# Fitting a minibinder to a DUF2285 domain

The surface this binder covered was mostly helical, with leucine, valine and phenylalanine side chains forming a hydrophobic face and acidic residues along one edge. It belonged to a DUF2285 domain-containing protein from Sphingomonadaceae.

The target sequence: MTNLIDVPSEEGEVCDYDLNNLALYAALMDAADAGLSWQESARQILRLDEYDIISFDLYERHLQRARWIVGKGLQSALIAFSKKT

The starting binder, 74 residues long: NEEEEEEIREFLEQIEGKFSILKRLLDRVEEEYEESDDKDAEELREKLEKLEFLVPYYENADEELKEKLEEAEQ

The two are predicted to dock like this:
């Protein structure tokens, strides 16, 4: 089971949390590209209560992490994916 | 079959996640490569070659797991 609080907040390297949650990261980015609100994404993808004060923070941290992985974190991601084959 | 199905679903989620992220990485590197000048293009080509190998690798793994899942569901 995934504890969403554990999402990394520092860039660093791709870690096990990331590798276990790549589907969530992809879904969040797809939803953002499609124009879904953060409330819809947090509720539908992260299964959070959008009225909970922490839900926006968790949504933003996951989306930022996902975008880092496909951006500046590219090299770290490629190393991690190659190692797990 | 129910235990086998559950195991396949877990592996499928992991593989689909990697495949989805790798596809986005490939698309981004291709766009940057097309817009790059010569020096940036050399750096991007190494990343592009890695992605051109990894994307089909995980795409095939995803297809194989979906076939096994269909067999387990019967």

Every structure, and every rise, fall or standstill in binding, was computed rather than measured.

At the start, the binder's first helix laid K18, I21, L22 and L25 across the target's L22, A26, V70, L74 and F81, while binder R24 reached the acidic edge. From the second helix, K47, K50 and L51 rested on target L74 and L78, and Y58 hydrogen-bonded to the backbone of target F81.

Each design was built on the best one so far, which we will call the reference, and compared with it. Substitutions always refer to the binder.

## The acidic edge and the binder's outskirts

What R24→D with L51→W did to predicted binding, relative to the starting reference, was reduce it sharply. R24 had lain against target M29 and formed salt bridges with D30 and D33, and L51 had touched target L78. The variant could not be placed on the target with confidence. An aspartate facing an acidic patch would invite repulsion, and a tryptophan might crowd L78, but either could have been responsible.

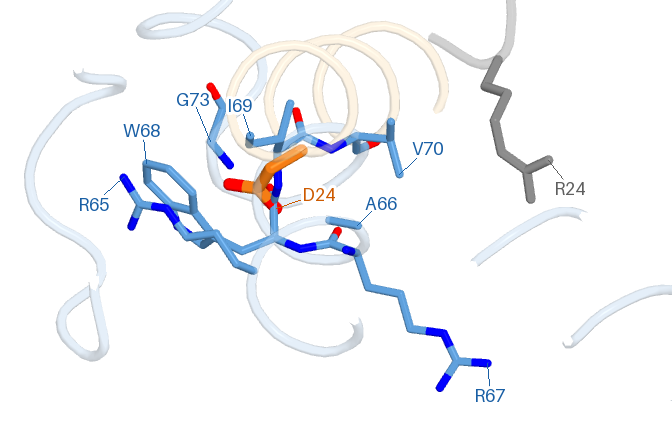
R24→D, with the variant laid onto the earlier design's pose near target R67, I69 and V70; the old side chain is gray, the new one orange and the target's residues blue. The close-ups each come from a single predicted structure, whose polar contacts are dashed; the discussion ignores those that don't recur across predictions.

When we introduced F11→K with A61→E, what we saw was tighter predicted binding. Neither position held a steady contact with the target before or after, so the contacts did not explain the gain. Both swaps put charged residues in place of nonpolar ones, which may have suited exposed sites. This design became the reference.

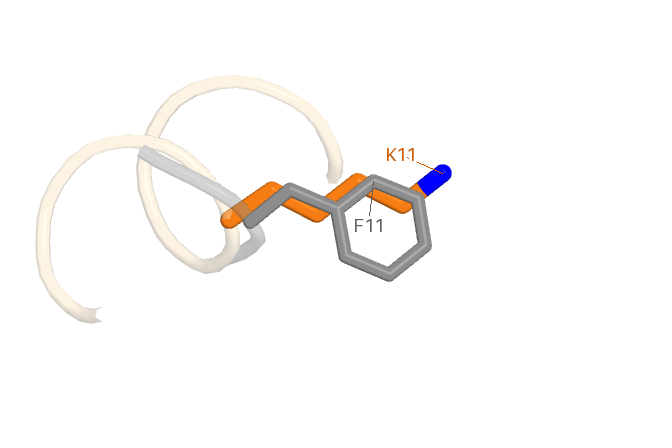
F11→K, with no target residue near enough to be drawn.

Predicted affinity after Q14→Y: about the same. The glutamine had only grazed target N20, whereas the tyrosine settled against target L19, and binder L25 picked up a contact with target F81. Extra contact did not translate into a benefit, and Q14 stayed.

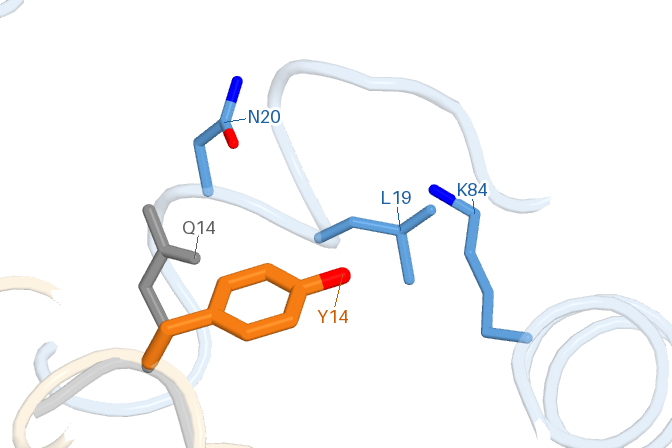
Q14→Y beside target L19, N20 and K84.

The pair E13→D and R24→A was predicted to be strongly affinity-reducing. E13 had hardly reached target A23, but R24 had been lying on target M29 and V70 as well as pairing with D30 and D33. No reliable binding arrangement emerged. The likelier cause was the alanine, which has neither reach nor a polar group, although aspartate's poorer fit in helices could have contributed.

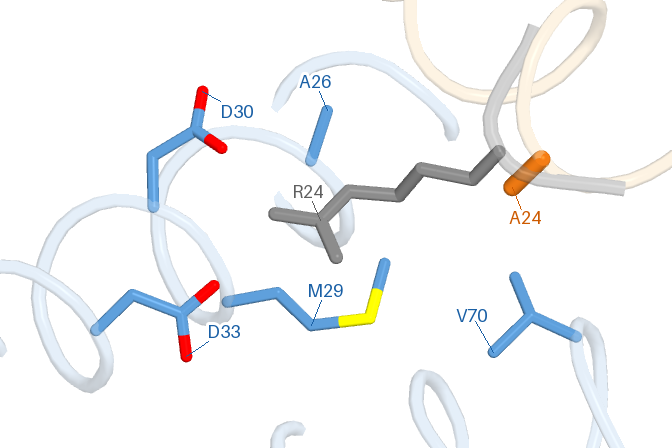
R24→A with target A26, M29, D30, D33 and V70.

## Around target L74 and L78

What K47→W did to modelled binding was essentially nothing. The lysine's aliphatic stem had rested on target L74 and L78. The tryptophan kept L78 and exchanged L74 for Q75, while binder Y58 lost its hydrogen bond to the backbone of target F81. The substitution was not kept.

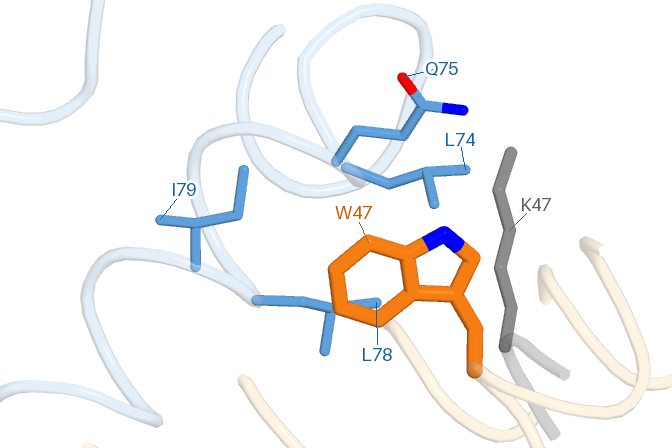
K47→W alongside target L74, Q75, L78 and I79.

With K47→Q, we saw predicted binding hold steady. The glutamine retained target L74 and let go of L78. Since a charged, an aromatic and a neutral polar side chain all fared alike, position 47 appeared tolerant, and the reference kept its lysine.

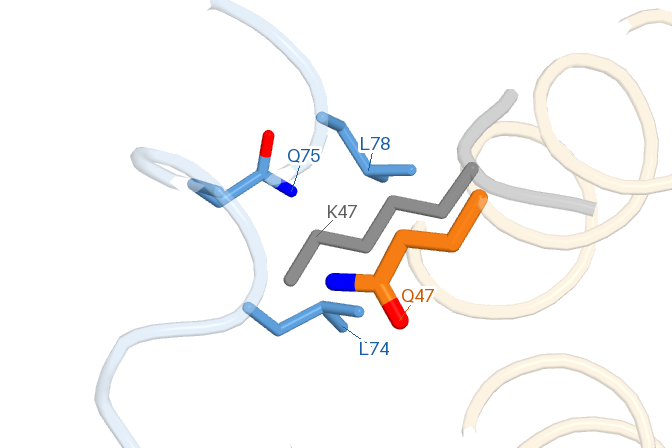
K47→Q alongside target L74, Q75 and L78.

Expected affinity after L51→K: greatly reduced. The leucine had sat against target L78, and with lysine there the model found no convincing complex. This was a lone substitution, so the loss belonged to position 51. A charge was probably costly in this hydrophobic spot, whether against the target or within the binder's own fold. The earlier tryptophan variant was also consistent with a need for a moderate-sized nonpolar residue, though it had carried another change.

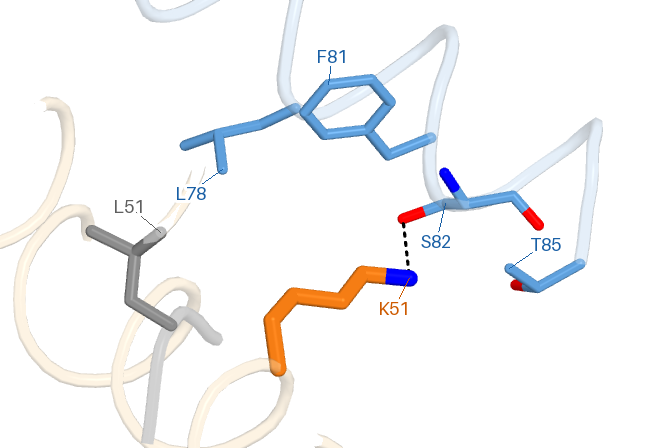
L51→K near target L78, F81, S82 and T85.

L25→A came out as affinity-enhancing in the prediction. The leucine had touched target V70 and L74; the alanine kept only L74, and binder R28 came to rest on V70. Elsewhere, binder K47 left target L74, L51 left target L78, and Y58 lost its backbone hydrogen bond to target F81. A tally of contacts would not have suggested a gain, but the smaller side chain may have let the first helix seat more comfortably. This became the reference.

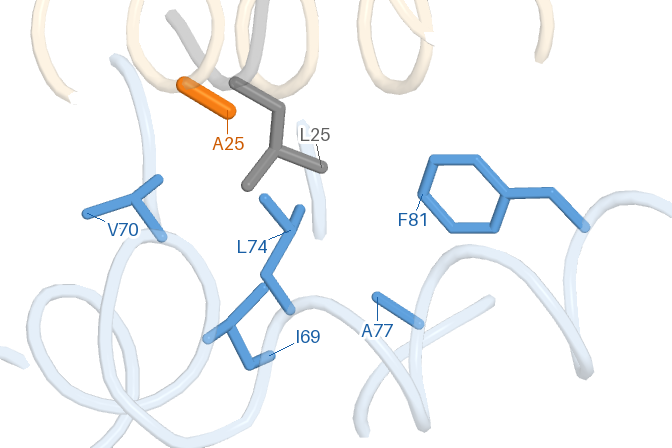
L25→A among target I69, V70, L74, A77 and F81.

What A25→T with K50→E did to predicted binding was weaken it. Threonine still touched target L74, but binder R28 came away from target V70 and G71. K50 had brushed target Q75 and L78, and the glutamate only brushed L78. Threonine branches close to the backbone and may have disturbed the seating of the helix, though the charge reversal at 50 could also have mattered. A25 and K50 remained.

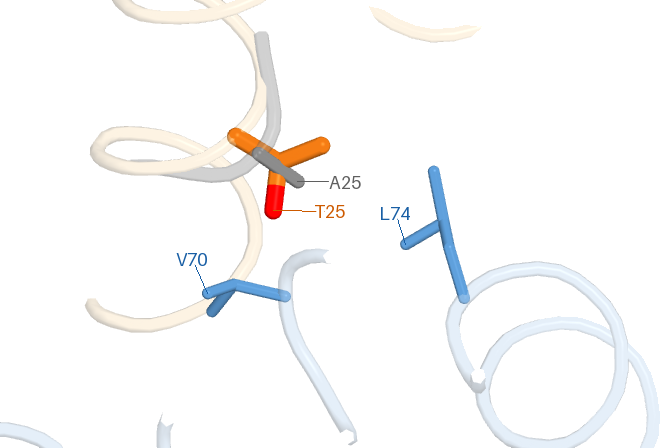
A25→T facing target V70 and L74.

## The hydrophobic centre and its acidic border

When L22→W and L54→P went in together, we saw far looser predicted binding. Binder L22 had lain on target F81, and L54 had only skimmed target L78. The variant had no dependable placement. Proline lacks the backbone NH that a helix needs, and tryptophan may have been too bulky beside F81, so there was a plausible problem at each site.

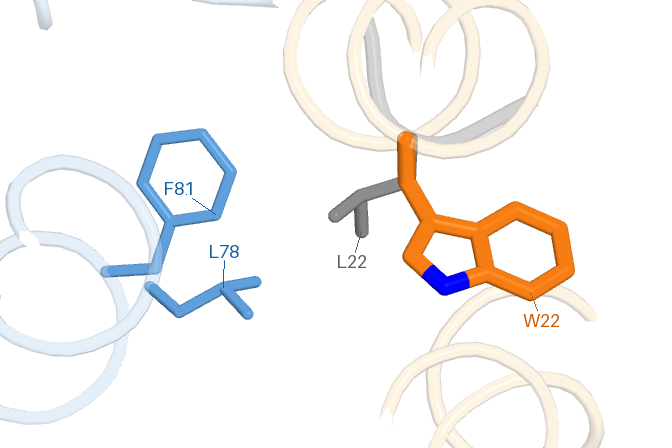
Binder L22→W next to target L78 and F81.

Modelled affinity after G17→W with I21→F: much lower. G17 had just skirted target L22 and A23, while I21 had nestled among target L22, V70 and F81. Again the binding arrangement became uncertain. These positions lie one helical turn apart, and large rings there may have held the helix off the surface. Their separate effects remained unknown.

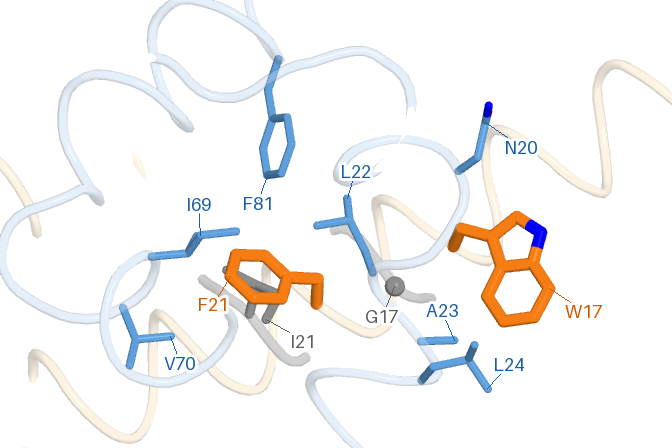
I21→F and G17→W near target N20, L22, A23, V70 and F81.

R24→H was computed to be affinity-enhancing. Arginine had touched target M29 and made salt bridges to D30 and D33. Histidine gave up those bridges, but its ring lay against A26, M29 and D30 and hydrogen-bonded to D30. Binder A25 also gained a contact with target V70. A full positive charge therefore seemed unnecessary, and a compact ring that could both pack and donate a hydrogen bond apparently suited this border. H24 joined the reference.

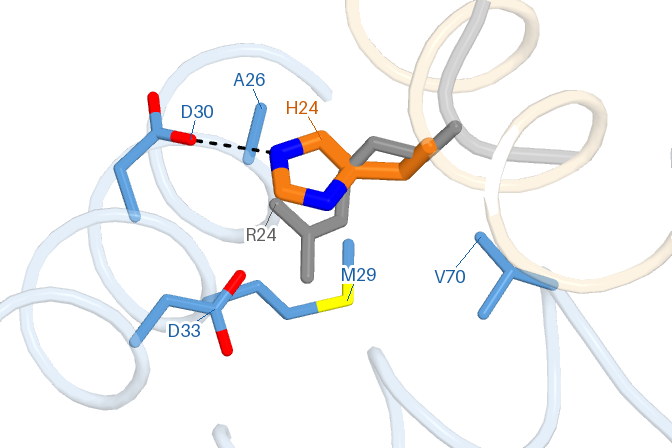
R24→H with target A26, M29, D30, D33 and V70.

What L22→K with A25→V did to predicted binding was cut it severely. Binder L22 had rested on target F81, and A25 on target V70 and L74. The model could no longer settle on a complex. Lysine brought a charge to the hydrophobic centre, and valine, like threonine, branches next to the backbone. Either might have spoiled the fit.

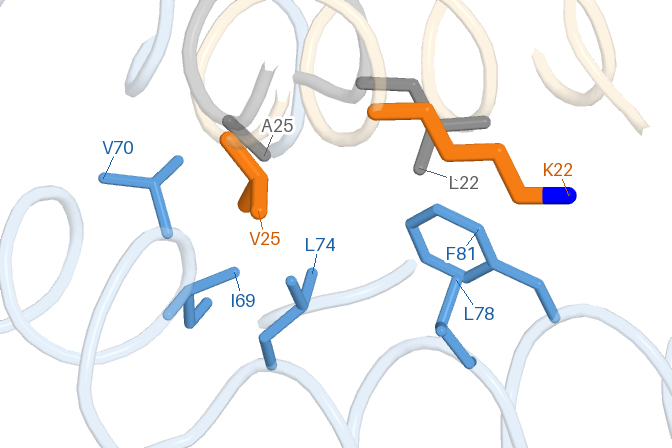
Binder A25→V and L22→K, with the variant laid onto the earlier design's pose near target V70, L74, L78 and F81.

With G17→M and A25→V, we saw much weaker predicted binding. The glycine's faint touch on target L22 and A23, and the alanine's contacts with V70 and L74, gave way to an uncertain placement. Valine at 25 had now appeared twice in large losses, as had a big side chain at 17. That made both suspect, but neither had been tested alone.

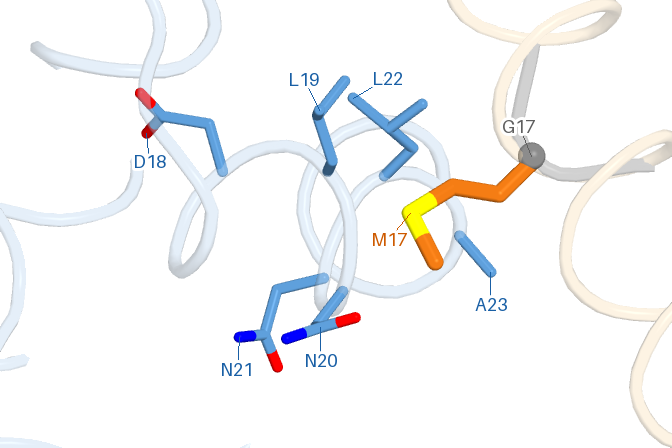
G17→M, with the variant laid onto the earlier design's pose near target L19, N20, L22 and A23.

Predicted affinity after L22→Y with R28→Y: far lower. Here the contacts could still be read. Y22 kept target F81 and added L78, while Y28 kept target G71 but lost the contact with V70 that arginine had made. That small exchange hardly explained so large a drop. The rings may have fitted poorly despite touching the target, and both substitutions were discarded.

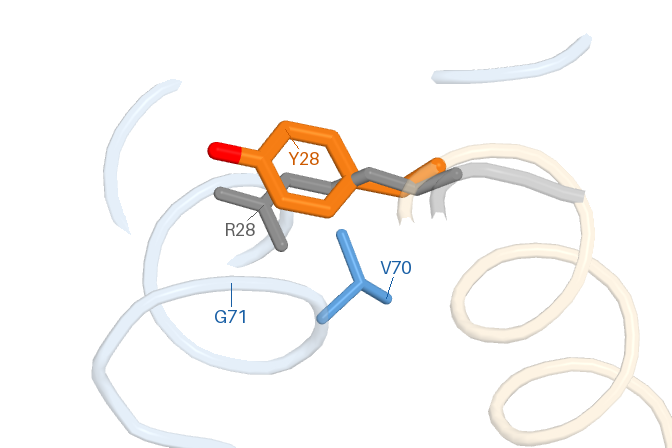
R28→Y beside target V70 and G71.

H24→Y registered as roughly affinity-neutral in the model. Tyrosine kept target M29, exchanged A26 and D30 for D33 and V70, and moved the hydrogen bond from D30 to D33. Binder R28 lost its touch on target G71. Either aspartate could apparently serve as the partner for a ring with a hydrogen-bond donor. The reference kept histidine.

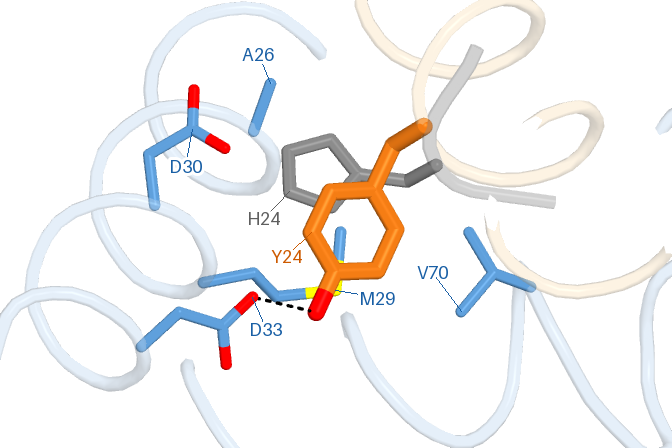
H24→Y with target A26, M29, D30, D33 and V70.

## Binder positions 14 and 58 at the rim

What Q14→I with Y58→L did to predicted binding was improve it. Q14 had held no steady contact in the reference, whereas I14 packed against T85, the target's C-terminal residue. Binder K11 and I15 also closed on T85, and K18 hydrogen-bonded to it. Position 58 only grazed target F81, whether as tyrosine or leucine. In exchange, binder I21 and A25 lost their packing with target V70, and H24 lost its packing with D30.

Isoleucine may have helped form a nonpolar cradle for the threonine, although the gain could not be assigned to one substitution. Both entered the reference.

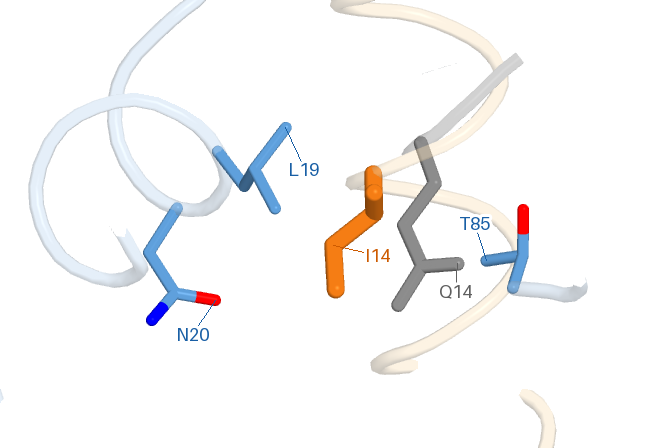
Q14→I near target L19, N20 and T85.

When we introduced L58→M, we saw looser predicted binding. Leucine's faint contact with target F81 disappeared, and binder K11, I14 and I15 all lost their packing on target T85. The return of H24's packing on target D30 and A25's on V70 did not compensate. Position 58 thus mattered despite making little contact, perhaps by shaping how the binder presented its helices to the target's tail. Leucine stayed.

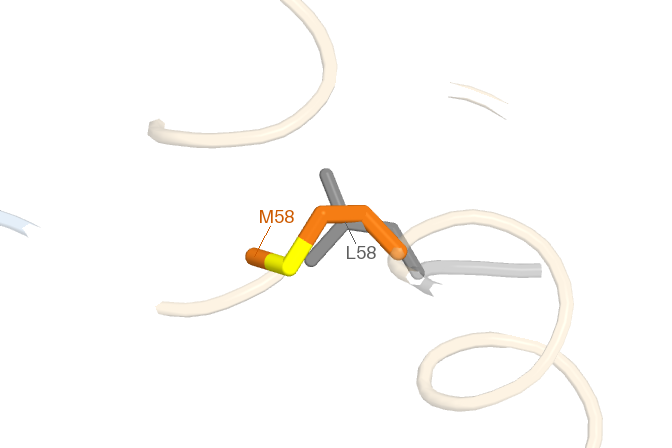
L58→M, with the old binder laid onto the new pose and no target residue near enough to be drawn.

## What this surface wants

The best design was the one that introduced Q14→I and Y58→L, carrying forward F11→K, A61→E, L25→A and R24→H. It was predicted to bind far better than the starting binder, with a confidently modelled interface.

Its sequence: NEEEEEEIREKLEIIEGKFSILKHALDRVEEEYEESDDKDAEELREKLEKLEFLVPYLENEDEELKEKLEEAEQ

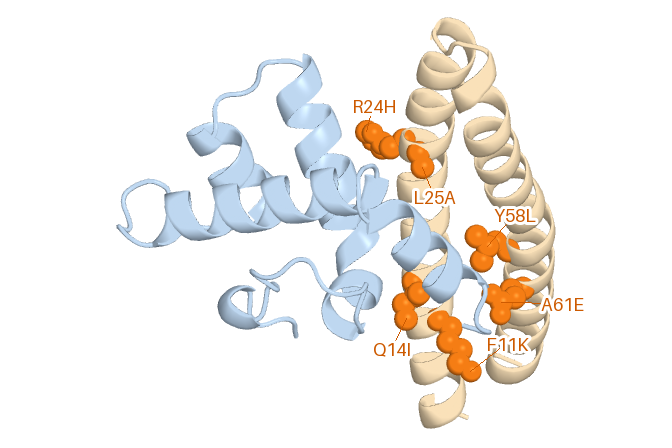
The whole final complex, with the target in pale blue, the binder in pale orange and the side chains that differ from the start as orange spheres.

At the centre, the predictions favored moderate-sized aliphatic side chains. Binder I21 covered target L22, A26 and F81, with binder K18 and L22 also meeting F81. L51 and the stem of K50 rested on target L78, and L54 spanned L78, F81 and S82. Alanine was preferred at 25, facing target L74, with R28 lying on V70 a turn away. Position 47 accepted varied chemistry.

At the acidic edge, they favored a ring with a hydrogen-bond donor at 24, either histidine or tyrosine, to cover target M29 and engage D30 or D33.

At the target's tail, they favored enclosing T85 with binder K11, I14 and I15, backed by hydrogen bonds from K18 and E61. Y57 bonded to the backbone of target K84, and leucine did better than methionine at 58.

The clearest things to avoid were lysine at 51 and, less severely, methionine at 58. On the weaker evidence of paired substitutions, the predictions also argued against aspartate or alanine at 24, threonine or valine at 25, large residues at 17, aromatic rings at 21, 22, 28 or 51, lysine at 22, and proline within the second helix.